User: The target is a rhodanese domain-containing protein from Campylobacterales: MLDLGALKSLSTEEFEQKQAEGFAVIDVRRNDEWEQYGIIEGSHKITFFDESGGYDIDKFLAAFSKIVTSKEQPFILVCAHARRTKSIGEFMSLKLNYENIYELEGGINWGWIDKGYQTINP

The starting antibody Fv, numbered sequentially along each chain (H: heavy, L: light, target residues unprefixed), is: VH: QVQLVQSGAEVKKPGASVKVSCKASGYTFKNFAYNWVRQAPGQGLEWMGEIGPFMGFTYYDEKFQGRVTMTRDTSISTAYMELSRLRSDDTAVYYCARDLSDDDFPFAYWGQGTTVTVSS VL: DIQMTQSPSFLSASVGDRVTITCRASQSISDGLAWYQQKPEKAPKRLIYKASTLDSGVPSRFSGSGSGTEFTLTISSLQPEDFATYYCQQSYDTLYTFGQGTKLEIK

Folding the sequences together gives this model.
């Protein structure tokens, strides 16, 4: 069993329910991925890792904190295949003490697009 | 070009520990996951665990929980796997393998393998 | 965790034969499936990822197909260098699992 701190994995159906409840959706992919595959409608685009796996935590949090304003406010992380979101979610839970962190199982590619759901232009 | 070079063969007695190293060369070490897979003589591939990118969080197969520790030293581009309380059925070739990106499937690159023999 | 079952476990074939190896997942894994070739005393080599995408440098006689729970690796015309053990592996879940392997031997 994986210990991902507070990070919880949502099925596609659960994701839709949580988004409808007002959970912020944070798409952490790169611009080239958004352009190629589109985004889930209503997503906030905030890149975490660049092409080389580099990151700037202060830059990410500056944008993120405009959307998620307290440690208790729930949010959903989305990436291509739910790999980046595990690392990011664990970090935000264990090092930054966010309490209600979710990810989309399989990410946008497996958990959304492959299941026939639509994306929109970024 | 990424290459993974592992430490040499080890002969251990039951009850000892072994620490296998996996040195990455080529472009960059950081922000990639490293996986460890073993193969007993004449047997199939068995995933042991992963040390993830970024913060280096670890995920172990239940079979190895409590006996395996995966670590890394980014200053020398090296990942490590340590297996404790060795027994004869831990005799195997131990491989490290590396991811390339979030769209890559694991095990794109493999180390050459490290033979660990556990015998009295 | 997700269990991967290969069939057959052992296959004997001749140069020029068409060979098909199957892999079944215990739950849907979309296209999160890879195939590996391993020769004696060597590390495995990835042949195919995303169920059907051929790795660079892999001969076109190799192909993969399937999605969900059922996957196949096909070698269209067997060559002498293809006698090896083949493994499937799911990468949908981060607790990765391999199939038990298929040993392909010369007849």

Reply: All structures and binding effects here are predictions, so experiments might show something different.

User: Would L:G32F/L:Y92K help or hurt the interaction?

Reply: It is predicted to hurt. L:F32 gains packing against G106 and W110, but L:K92 trades the tyrosine's W110 contact for a salt bridge to E105. L:S30 and L:D31 also lose contacts with W110, suggesting that the original arrangement suits this tryptophan better. The starting design remains the template.

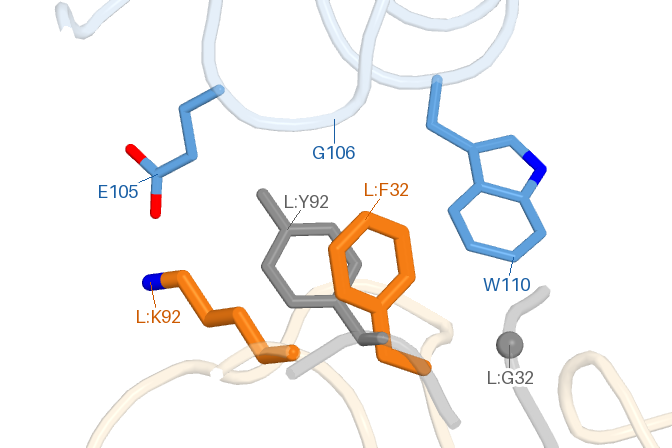
L:G32F/L:Y92K beside E105, G106 and W110, with old side chains gray, new ones orange and target residues blue. In every panel, a dashed line is a polar contact in that particular model; a bond that most other predictions lack is treated as absent in the text.

User: True or false: H:F57Y/H:L100S would favor binding.

Reply: True, as modelled, and this becomes the template. The pose shifts: the ring at H:57 keeps E90 but exchanges L94 for L2 and L4, while H:E50 gains a salt bridge to R83. H:100 makes no lasting contact before or after, though either edit could drive the shift.

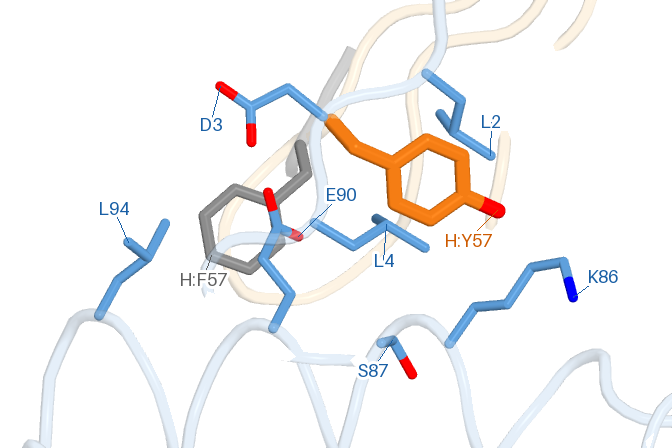
H:F57Y near target L2, L4, E90 and L94.

User: Is the H:Y57K/H:D104E mutant a poorer binder than the template?

Reply: Yes, it is predicted to be far poorer. H:K57 loses the tyrosine's packing and only grazes E90. H:E104 still engages H81, R83 and R84, but H:D99 loses its R83 salt bridge. The missing ring, the longer acid or both may be responsible.

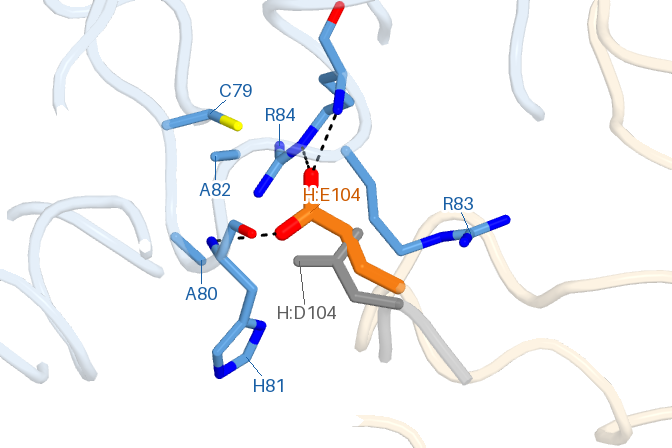
H:D104E beside target H81, R83 and R84.

User: What happens to affinity with H:F32R/H:F54W/L:S30R?

Reply: Predicted affinity falls sharply. H:R32 loses close packing against G53, and L:R30 gives up a hydrogen bond to D114 while approaching K115, which probably repels it. H:W54 keeps the phenylalanine's contacts and adds F49, without rescuing the combination.

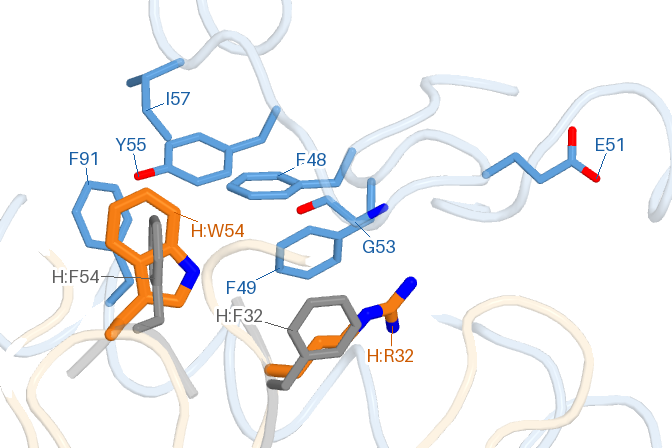
H:F32R/H:F54W near target F48, F49, G53, Y55 and F91.

User: How does H:T58N/H:S101I compare with the template in affinity?

Reply: It is expected to match closely, so the template stays. H:I101 replaces a hydrogen bond to the E51 backbone with packing against F49, G53 and R84, perhaps an even trade. H:58 only brushes L2 either way.

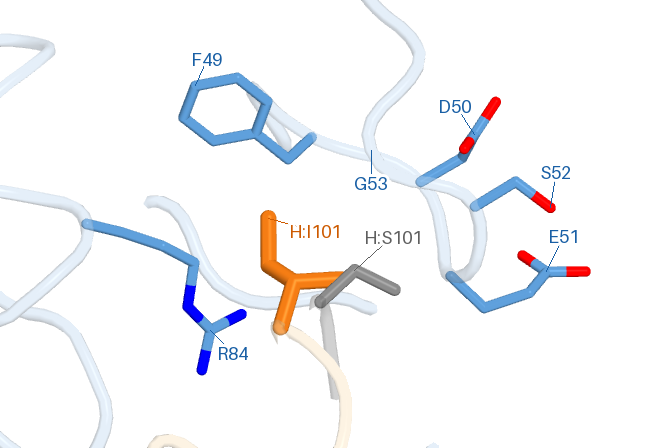
H:S101I among target F49, E51, G53 and R84.

User: Would L:S30D/L:D31N help or hurt?

Reply: Hurt, according to the prediction. L:N31 preserves the hydrogen bond to W110, but L:D30 puts a negative charge beside D114, where serine offers a hydrogen bond. Repulsion is a plausible cost, and H:D104 also loses hold of H81.

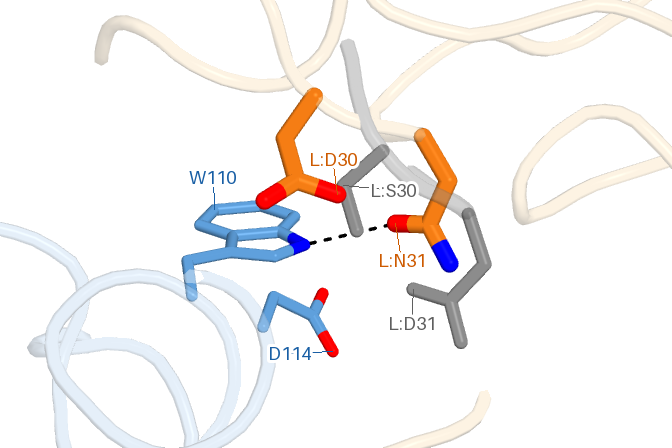
L:S30D/L:D31N beside target W110 and D114.

User: True or false: H:F32P/H:D104I/L:S30T would favor binding.

Reply: False; it is predicted to disfavor binding. H:I104 still touches H81 but, being nonpolar, cannot hydrogen-bond to it or pair with R84. H:P32 loses G53, and L:T30 hydrogen-bonds to W110 instead of D114. The H:E50 bridge to R83 also goes, so lost charge pairing may matter.

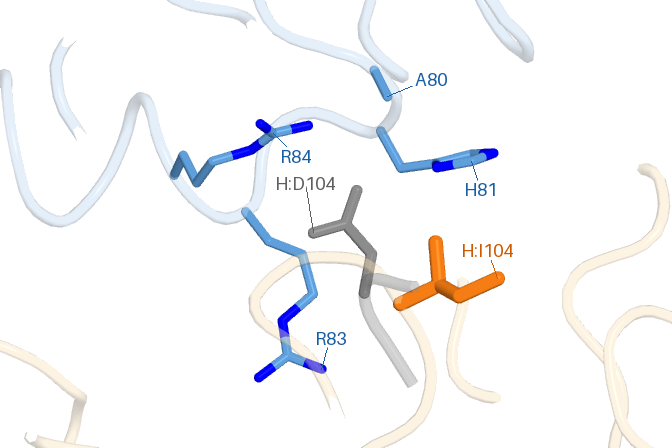
H:D104I near target H81, R83 and R84.

User: Is H:F54L/L:T94Y a poorer binder than the template?

Reply: No, it is a better predicted binder and becomes the template. H:L54 keeps F48, Y55, S87 and F91 and adds F49 and I88, suggesting that branched leucine fits this hydrophobic pocket better than a flat ring. L:94 moves from grazing K86 to grazing M1, and L:K50 gains a hydrogen bond to Y37. Neither edit is tested alone.

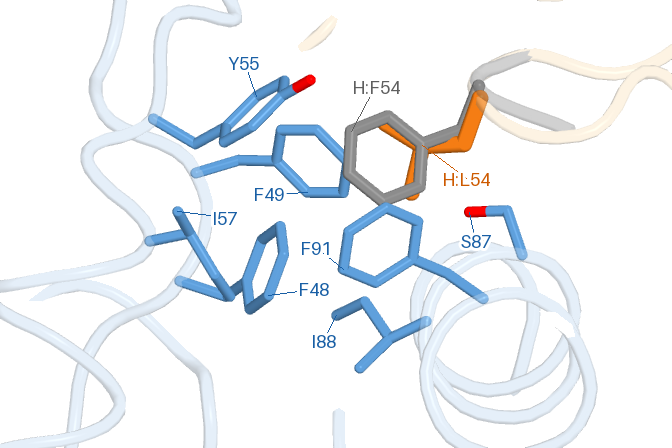
H:F54L among target F48, F49, Y55, I88 and F91.

User: What happens to affinity with H:Y57T/H:D104S?

Reply: Computed affinity falls. H:T57 hydrogen-bonds to E90 but lacks the ring's broad packing. H:S104 keeps H81 and loses both arginines. Although H:D103 takes over R84, H:E50 and H:D99 lose their bridges to R83, probably leaving its charge poorly balanced.

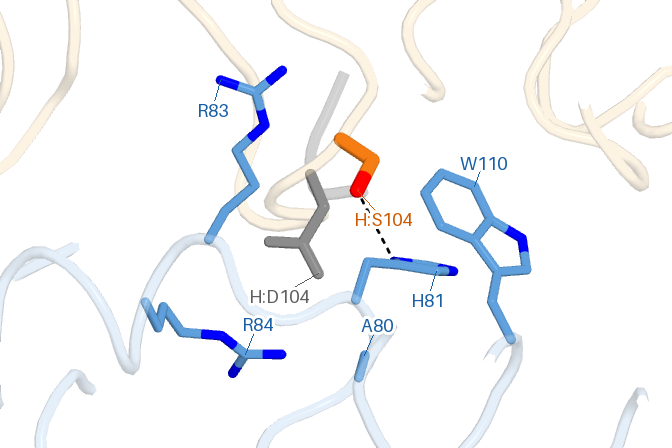
H:D104S beside target H81, R83, R84 and W110.

User: How does H:K30R/H:P106L/L:S30D compare with the template?

Reply: Its predicted affinity falls far short. L:D30 again replaces a hydrogen bond with an acid facing D114, and L:D31 now lies near that charge too. H:L106 packs more closely against R83 than proline does, H:30 still skims Y55, and H:L54 loses F91. Repulsion and a disturbed pocket may both contribute.

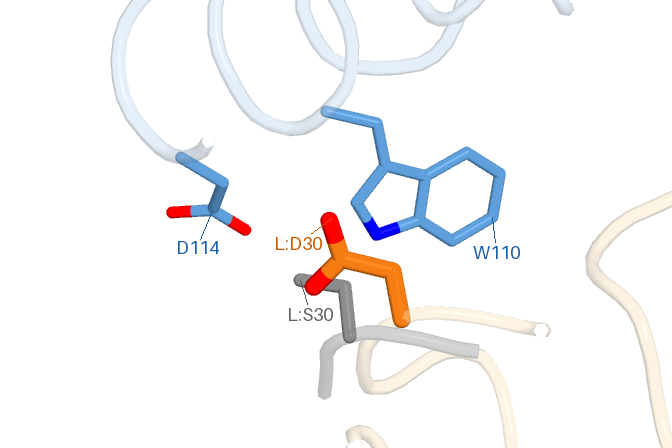
L:S30D near target W110 and D114.

User: Would H:E50Q/H:M55R help or hurt?

Reply: It is expected to hurt. Neutral H:Q50 loses the R83 salt bridge, as does H:D99. H:R55 pairs with E90 and touches K95 but gives up methionine's contact with F91. The new charge pair apparently cannot cover these losses.

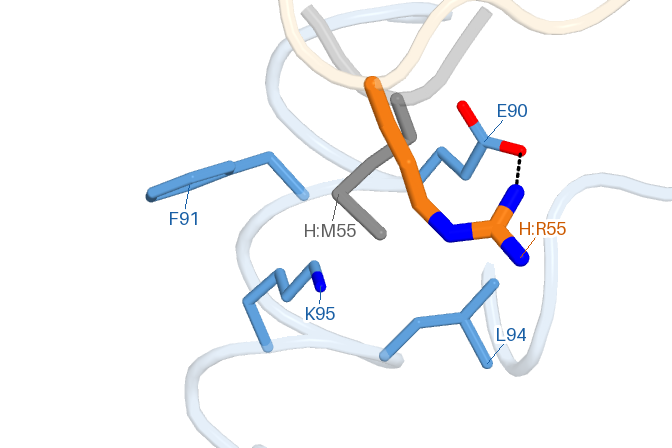
H:M55R beside target E90, F91, L94 and K95.

User: True or false: H:E50Q/H:T58F would favor binding.

Reply: False; modelled binding weakens. H:Q50 again loses R83, H:58 stays at the fringe of L2, and H:S101 loses hydrogen bonds to R30 and E51. Two setbacks sharing H:E50Q suggest that this acid matters, though neither isolates it.

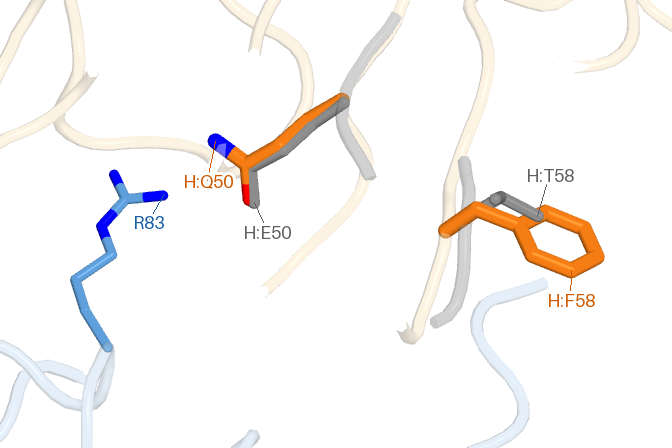
H:E50Q/H:T58F shown with target R83.

User: Is H:Y59M/H:D104S a poorer binder than the template?

Reply: Yes, in the prediction. H:M59 preserves the L2 contact, while H:S104 rests against H81 and W110 without the aspartate's hydrogen bond or salt bridge. H:D103 picks up contacts with H81 and both arginines, but H:D99 loses its R83 bridge. A neighboring acid seems an incomplete substitute for H:D104.

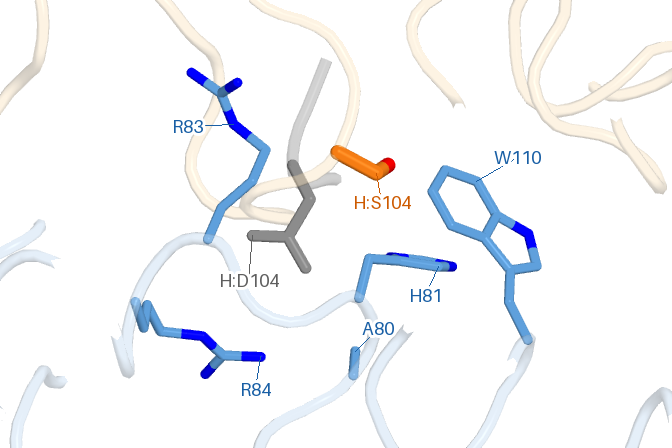
H:D104S among target H81, R83, R84 and W110.

User: What happens to affinity with H:D102S/H:F107I/L:I29V?

Reply: Predicted affinity rises, making this the template. Where H:D102 only skirts R30 and E51, H:S102 hydrogen-bonds through its backbone to R30, and H:D104 gains a salt bridge to R83. Removing an acid near E51 may help. H:107 and L:29 have no steady target contact before or after, but could act indirectly.

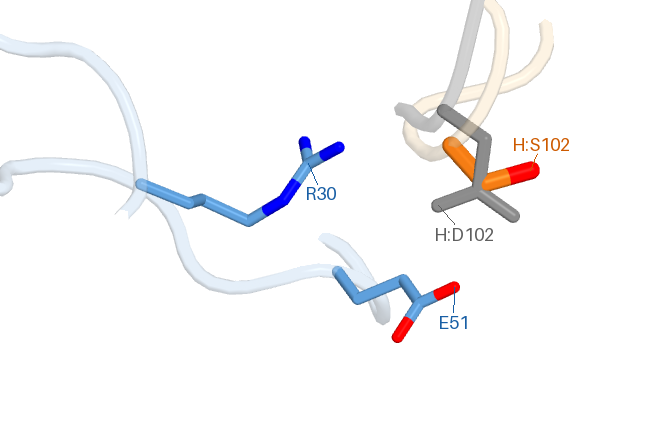
H:D102S near target R30 and E51.

User: How does H:P53Y/L:Y94V compare with the template?

Reply: It falls short in predicted affinity. H:Y53 adds F49 packing and a backbone hydrogen bond to S87, and L:V94 leaves the edge of M1 and L2 to rest against K86. However, H:N31 loses Y55, H:F32 loses G53, and H:Y57 loses its E90 hydrogen bond. Replacing rigid proline may unsettle these loops.

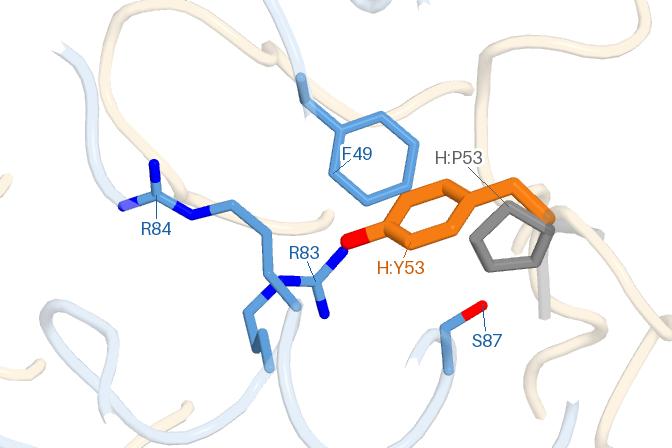
H:P53Y beside target F49, R83, R84 and S87.

User: Would H:F32S/H:L54Y/L:Y96E help or hurt?

Reply: It is predicted to hurt greatly. H:Y54 retains only Y55 from leucine's pocket, perhaps being too bulky and polar, and H:S32 loses G53. L:E96 turns a hydrogen bond with R83 into a salt bridge, but H:D99 loses its own bridge there.

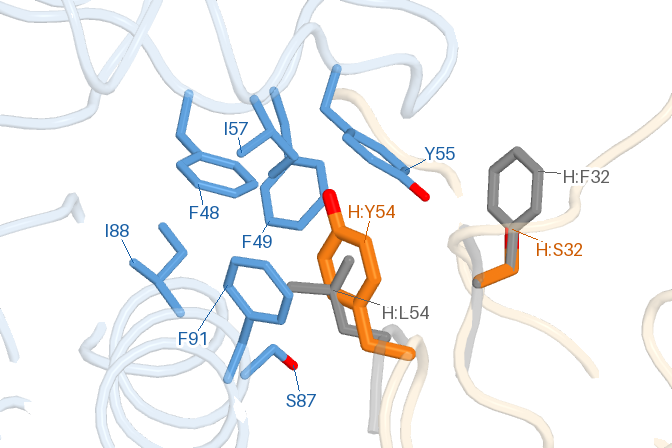
H:F32S/H:L54Y near target F48, F49, Y55, I88 and F91.

User: Which design is best overall?

Reply: The one carrying H:F54L/H:F57Y/H:L100S/H:D102S/H:F107I/L:I29V/L:T94Y has a confidently modelled interface and is predicted to bind far better than the start: VH: QVQLVQSGAEVKKPGASVKVSCKASGYTFKNFAYNWVRQAPGQGLEWMGEIGPLMGYTYYDEKFQGRVTMTRDTSISTAYMELSRLRSDDTAVYYCARDSSSDDFPIAYWGQGTTVTVSS VL: DIQMTQSPSFLSASVGDRVTITCRASQSVSDGLAWYQQKPEKAPKRLIYKASTLDSGVPSRFSGSGSGTEFTLTISSLQPEDFATYYCQQSYDYLYTFGQGTKLEIK

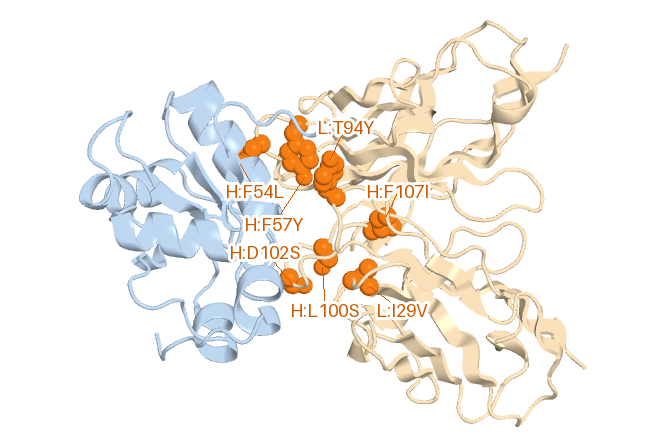
The final complex, with the target pale blue, the binder pale orange and changed side chains as orange spheres.

User: What does this target want from a binder?

Reply: The predictions favor acids at H:50, H:99 and H:104 around R83, with H:D104 also engaging H81 and R84. They favor leucine at H:54 in the pocket formed by F48, F49, Y55, I88 and F91, flanked by H:P53 and H:M55, with tyrosine at H:57 and H:F32 against G53. Small, neutral serines suit H:102 beside R30 and L:30 beside D114, while L:Y92 covers W110.

They disfavor larger aromatics at H:54, losing the rings at H:32 or H:57, either charge at L:30, and new contacts made at the expense of the existing R83 salt bridges. Because every mutant combines edits, each single-position preference remains an inference.